Design review of a minibinder against a BppU N-terminal domain-containing protein

A leucine on a target loop meets two helices of this 86-residue minibinder, beside strands that carry both hydrophobic and charged side chains. The target is a BppU N-terminal domain-containing protein from Eubacteriales, and the sequence shown may be just one domain of it.

Target: MITDSKAPQKVDVICQHSADGTIIPLRIRLVDEDGQKQVFNIKEYMDISHKGSYTTHDGVFVTDRNLVFECKIVVLDTVRKITLYYAPSTAFWTMTI

Starting binder: SMSLFEKAEKLAKRVSRDIDTLERKGSKPLFNLISKFIVNDWVDLIESKGDEEVLNDIRGLLKIKKLKDFRKRYDEVRKEIIEVVQ

Modelled complex:
């Protein structure tokens, strides 16, 4: 069973849109239900997008219309892994842990 | 290589540090993020044991909205985990 902890969640992403059309995630921003915000820098990213459809190791089904980034962020002085998903058609980012 | 029990003790120490740090200088967004890392790390470590009661207890931690309650319940769940991996 995929738990709630592994379900994709909406996330704000500060990214670079390069002139050649490349999108590079730089920072994530989390907002709680009270509007409090916190930003985390992306230390490393890897574009793992594929031409076809597949299911990621977190159980998220993606197509060639999606961008998928495996990222490392620093949280409480520890490097931690997240996956970011971007859908250009909706301009939404989601995150799994 | 490390045993499952040794890996669990190492993870428990890191989680304890994270919770202590959250109590000193955490925020609600940071708590929400760290609690997910805590649950995912424990599930990933022990899911091969196939103990659904313990796995459900771990996953249940995410229903807790306040750090104080999270810490109290986590201490109980951690003891359950250690018993399973010994």
């Amino acid at each position: 069973m995929i738990t709630d902890s592994k379900a994709p969640q909406k996330v704000d992403v500060i990214c670079q849109h390069s002139a050649d059309g490349t999108i590079i995630p730089l920072r994530i921003r989390l907002v709680d239900e009270d509007g409090q915000k916190q930003v985390f820098n992306i230390k490393e990213y890897m574009d793992i997008s594929h031409k076809g459809s597949y299911t990621t190791h977190d159980g998220v089904f993606v197509t060639d219309r999606n961008l998928v980034f495996e990222c490392k962020i620093v949280v409480l002085d520890t490097v931690r892994k997240i996956t970011l998903y971007y859908a250009p058609s909706t301009a939404f980012w989601t995150m799994t842990i | 290589s490390m045993s499952l029990f040794e890996k669990a003790e190492k993870l428990a120490k890191r989680v304890s540090r994270d919770i202590d740090t959250l109590e000193r200088k955490g925020s609600k967004p940071l708590f929400n993020l760290i609690s997910k890392f805590i649950v995912n790390d424990w599930v990933d470590l022990i899911e091969s044991k196939g103990d659904e009661e313990v796995l459900n207890d771990i996953r249940g931690l995410l229903k807790i909205k306040k750090l104080k309650d999270f810490r109290k319940r986590y201490d109980e769940v951690r003891k359950e985990i250690i018993e399973v991996v010994q």

Every structure and binding outcome here is computed, not measured. Each variant is made from the incumbent, the best design so far, and only an edit that improves on it is carried forward.

The predicted outcome of F37D for engagement of the target is a loss. In helix 2, the phenylalanine lies against target R80, I82 and I97. Aspartate keeps I97 and forms a salt bridge with R80 but loses I82, suggesting that a charge pair cannot replace the ring's broad nonpolar surface.

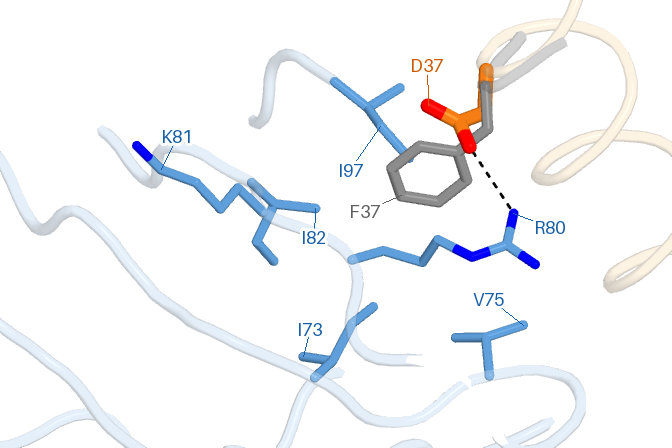
F37D, with the old side chain gray, the new one orange and target residues blue, including R80, I82 and I97. Each close-up shows one of several predicted models, with close polar atoms joined by dashes; the text goes by what most predictions agree on, which may be fewer bonds.

The binder with D44L is expected to bind about as avidly as the incumbent. This helix 2 position gives up its salt bridge with target K6, and leucine finds no lasting partner. Binder N40 also loses its hydrogen bonds to target S5 and the I97 backbone, so these polar links appear dispensable here.

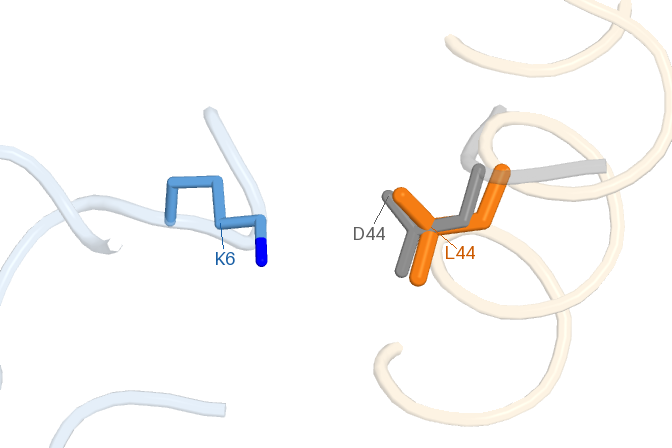
D44L beside target K6.

Applied to this binder, F37Q is predicted to be detrimental to binding. Glutamine hydrogen-bonds to target R80 and still touches I97, but leaves I82, while binder L33 loses target F40. Since neutral glutamine and charged aspartate both fall short, the missing aromatic ring is a likelier cause than charge.

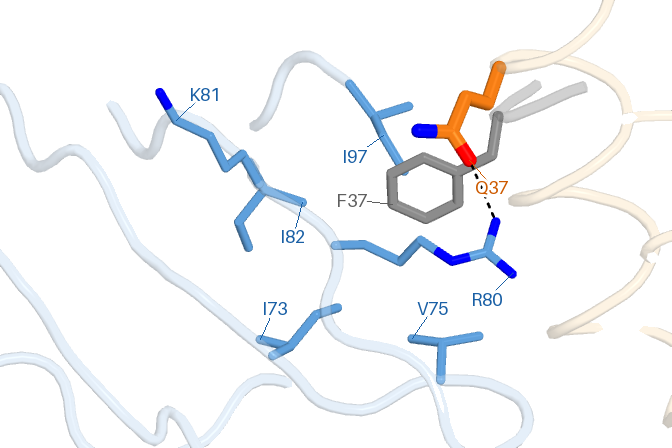
F37Q among target V75, R80, I82 and I97.

Checked in silico, N32H looks like a wash. The helix 2 asparagine only grazes target D32 and E33, and histidine makes no stable contact. A new salt bridge from binder K28 to target D34 brings no evident benefit.

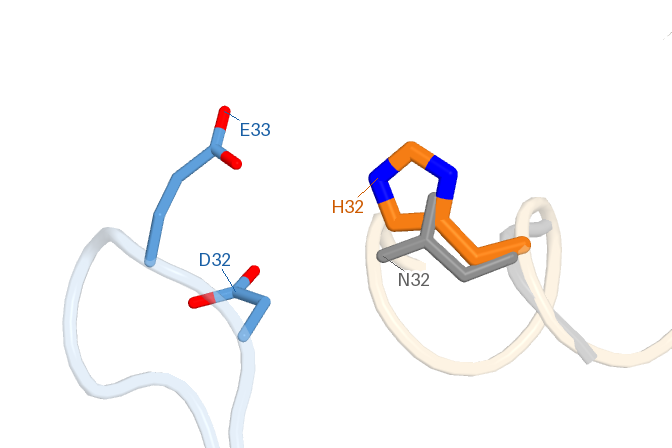
N32H near target D32 and E33.

For K13E, the computed outcome is essentially no change in engagement. Neither side chain at this helix 1 position holds a target contact, which probably explains why charge reversal is tolerated. Binder F37 loses target I82 without penalty, so that contact alone is unlikely to explain the ring's value.

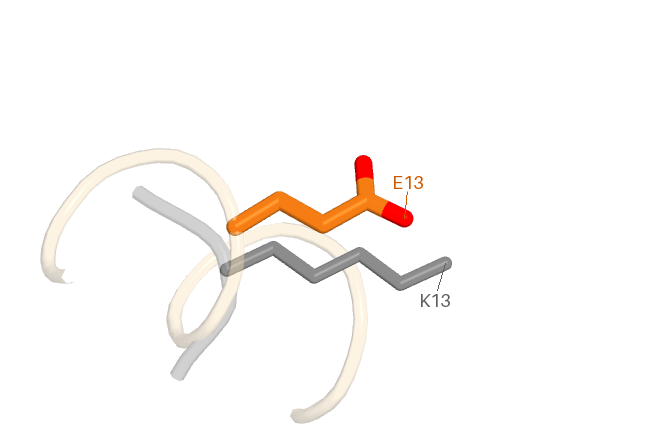
K13E, with no target residue close enough to draw.

With L62T, the binder is predicted to bind more avidly than the incumbent, and the edit is carried forward. Both side chains touch target S5 from helix 3, where the smaller, polar threonine may better suit a serine neighbor. Elsewhere, binder P29 gains target K37 and Q38, and binder K36 gains target S5. Binder D18 loses its salt bridge to target R80, and binder F37 and N40 lose packing against target I82 and I97, respectively. The benefit may come from this wider resettling.

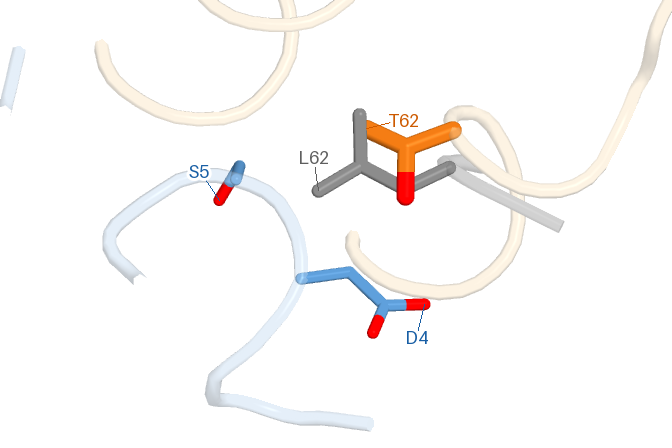
L62T beside target D4 and S5.

P29K is predicted to be detrimental to binding. Near the start of helix 2, proline nestles against target L30, D32, Q36, K37 and Q38. Lysine keeps the first two and adds V31 but leaves the rest. Binder L30 also loses target F40, and binder D41 its salt bridge to target R80, although binder D18 regains one. Proline's compact ring probably fits this surface and steadies the helix start better than a flexible chain.

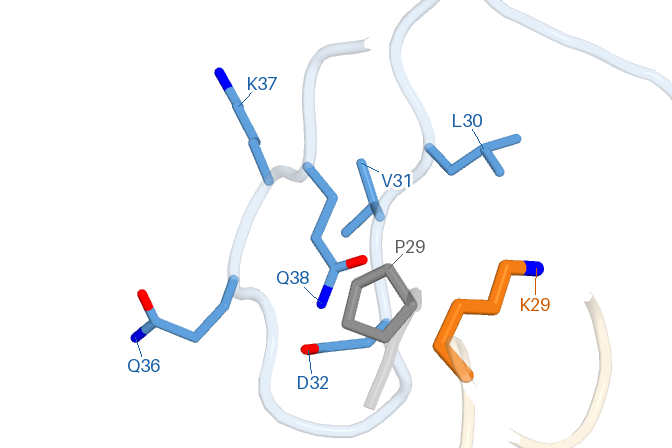
P29K with target L30, V31, D32, Q36, K37 and Q38.

In silico, K28R comes out level with the incumbent. Arginine reproduces the helix 2 lysine's contact with target D32 and its salt bridge with E33, as befits another long, positive side chain facing an acidic patch.

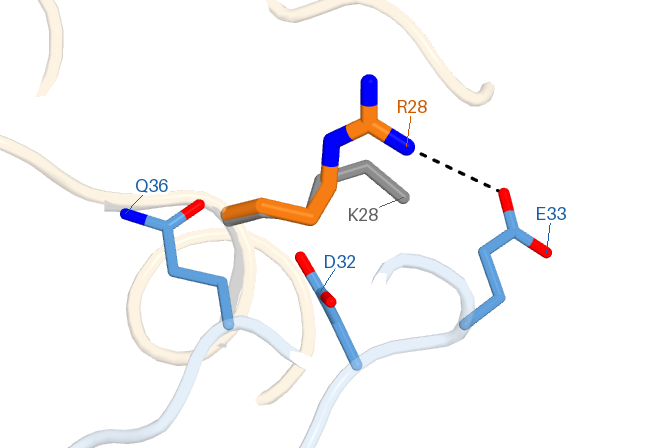
K28R near target D32, E33 and Q36.

The modelled outcome of K28H is no real change in engagement. Histidine gives up the target D32 contact and E33 salt bridge, merely brushing E33 and L76. Binder S27 loses its hydrogen bond to target Q38, and binder D18 trades target L76 for a salt bridge with R80. New contacts from binder R14 to target T78 and binder L22 to target L76 may compensate.

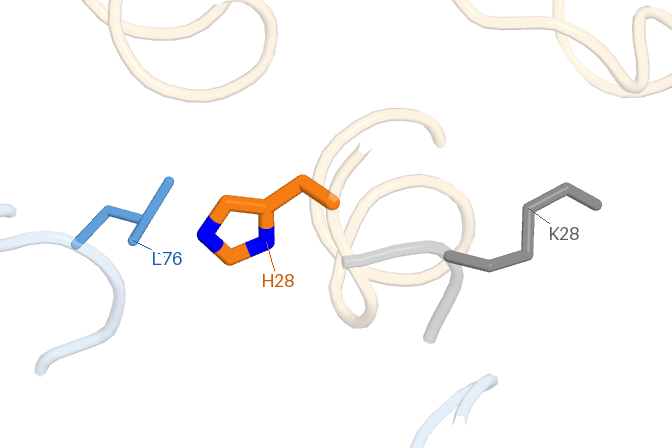
K28H and target L76, with the old binder laid onto the new pose.

The binder with N32K is expected to bind about as well as the incumbent. Lysine turns a glancing contact into a salt bridge with target E33, and binder K28 gains one with target D34. Such pairs may add little because water competes for the charges.

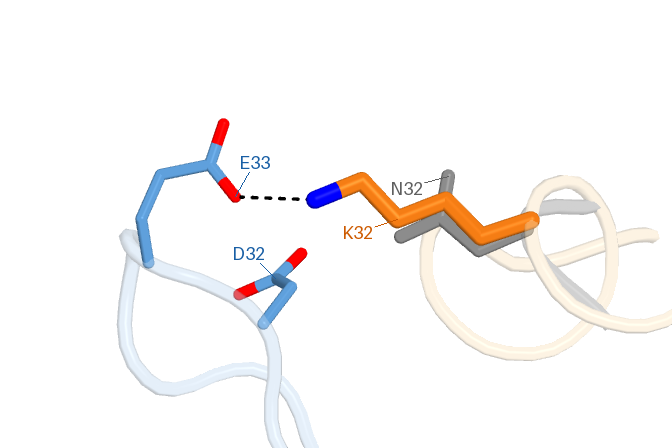
N32K beside target D32 and E33.

Applied to the incumbent, L33I is predicted to weaken binding. The helix 2 leucine spans target L30, F40 and V75, whereas isoleucine no longer reaches V75. The two are equal in size and similarly hydrophobic, so shape is the likely cause: isoleucine branches closer to the backbone.

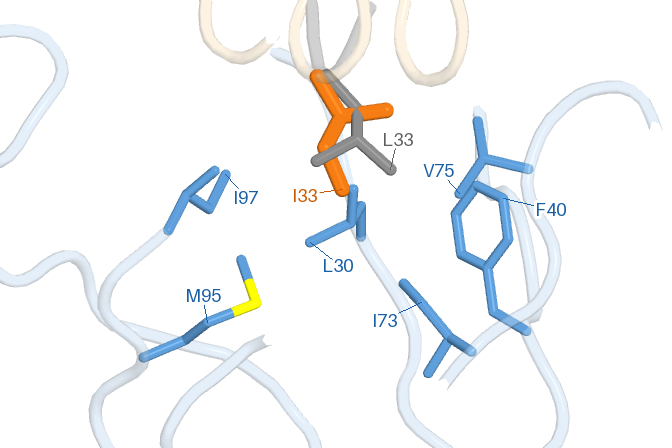
L33I among target L30, F40, I73, V75, M95 and I97.

Checked computationally, R14K looks like an even trade. From helix 1, lysine adds packing and a hydrogen bond with target T78. Like arginine, however, it leaves a positive charge near target R80, so any repulsion presumably remains.

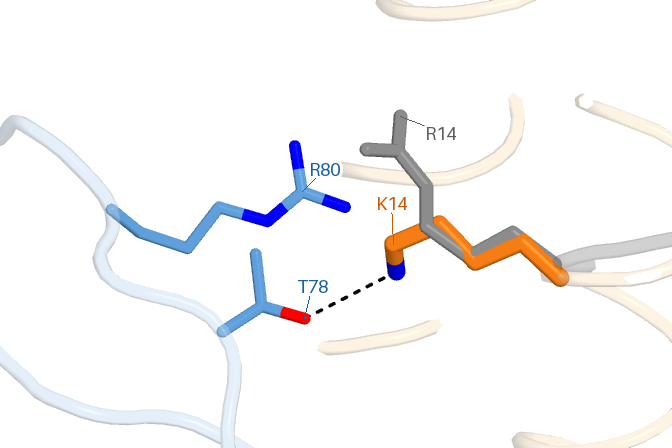
R14K near target T78 and R80.

The predicted outcome of L30Y is a large loss of engagement. The binder's helix 2 leucine rests against target F40 and L76, and tyrosine keeps both while adding V75. Around it, binder D18, S27 and K28 lose contacts with target L76, Q38 and D32, respectively. K28H tolerates similar losses, so the contacts alone do not explain the drop. The bulkier, hydroxyl-bearing ring may fit this nonpolar space poorly.

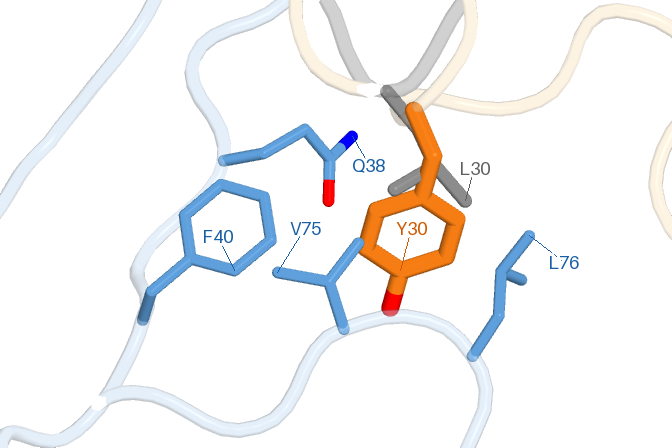
L30Y with target Q38, F40, V75 and L76.

The binder with I34A is predicted to bind more avidly than the incumbent, and takes its place. The helix 2 isoleucine presses against target V75 and L76, which alanine hardly reaches. In exchange, binder L22 meets target L76 and binder F37 meets target V75, while binder V39 loses target S5 and binder N40 its hydrogen bond to the target I97 backbone. Removing bulk plausibly lets neighboring side chains settle against the target, and alanine also favors a helix.

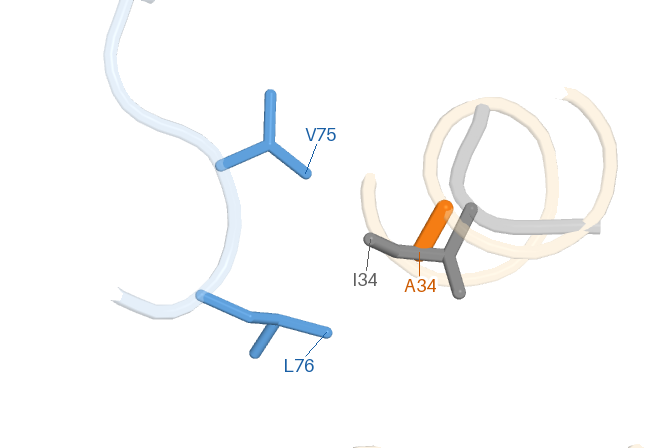
I34A beside target V75 and L76.

S27N is predicted to be neutral for binding. Asparagine preserves this loop position's hydrogen bond to target Q38, so either small polar residue seems to serve. Binder K28 gains a backbone hydrogen bond with target Q36, and binder L33 exchanges target V75 for I97, with no net effect.

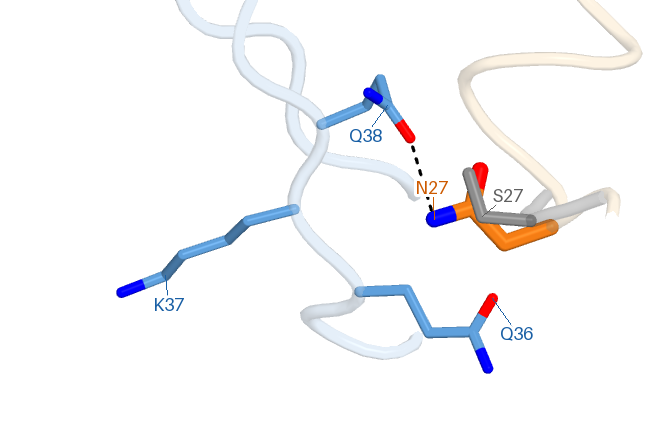
S27N near target Q36, K37 and Q38.

Checked in silico, L33E looks like a major downgrade. Glutamate still touches target L30 and F40 but swaps V75 for Q38. Farther along the helix, binder K36 and N40 lose their links to target S5, and N40 also leaves target K6. Burying a carboxylate on a hydrophobic patch is probably much costlier than isoleucine's mismatch in shape.

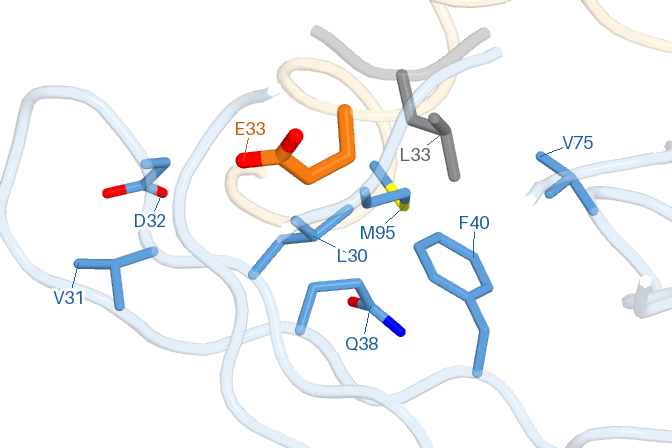
L33E with target residues including L30, Q38, F40 and V75.

The computed outcome of N40S is a loss of engagement. The helix 2 asparagine hydrogen-bonds to target S5 and leans on K6. Serine holds neither, and binder K36 also loses target S5. The shorter side chain probably lacks the reach, although D44L suggests that the hydrogen bond alone is not decisive.

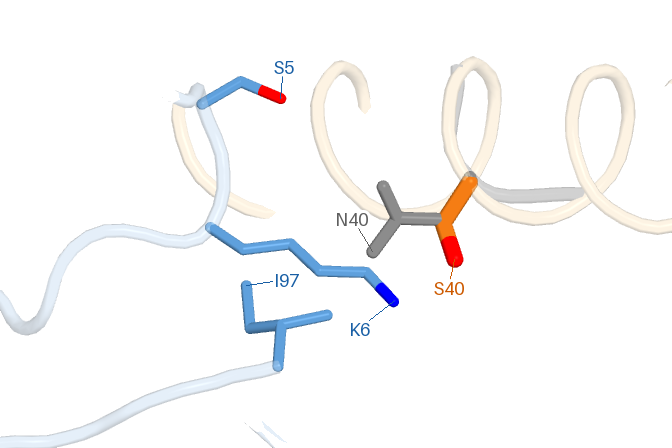
N40S near target S5, K6 and I97.

The best design overall carries L62T/I34A. It is predicted to bind far better than the start, and its modelled interface is confident.

Final binder: SMSLFEKAEKLAKRVSRDIDTLERKGSKPLFNLASKFIVNDWVDLIESKGDEEVLNDIRGLTKIKKLKDFRKRYDEVRKEIIEVVQ

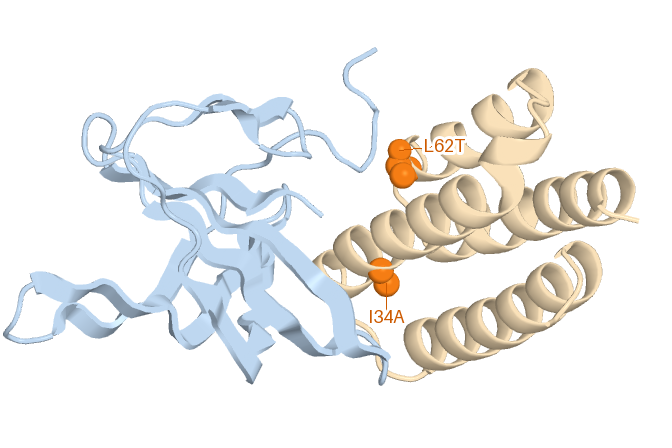
The final complex, with the target pale blue, the binder pale orange and the side chains changed by L62T/I34A as orange spheres.

The predictions favor an interface carried by helix 2. On the binder, that means proline at 29 against target L30, D32 and Q36 to Q38, leucine at 30 against target F40 and L76, leucine at 33 across target L30, F40 and V75, and phenylalanine at 37 against target V75, R80 and I97. They also favor a small alanine at binder position 34, with asparagine at 40 and threonine at 62 beside target S5. Binder positions 13, 14, 27, 28, 32 and 44 tolerate the substitutions tried, and extra salt bridges to the target's acidic patch bring no predicted gain. The changes to avoid in the binder are above all tyrosine at 30 and a negative charge at 33, followed by lysine at 29, isoleucine at 33, a polar replacement at 37 and a shorter side chain at 40.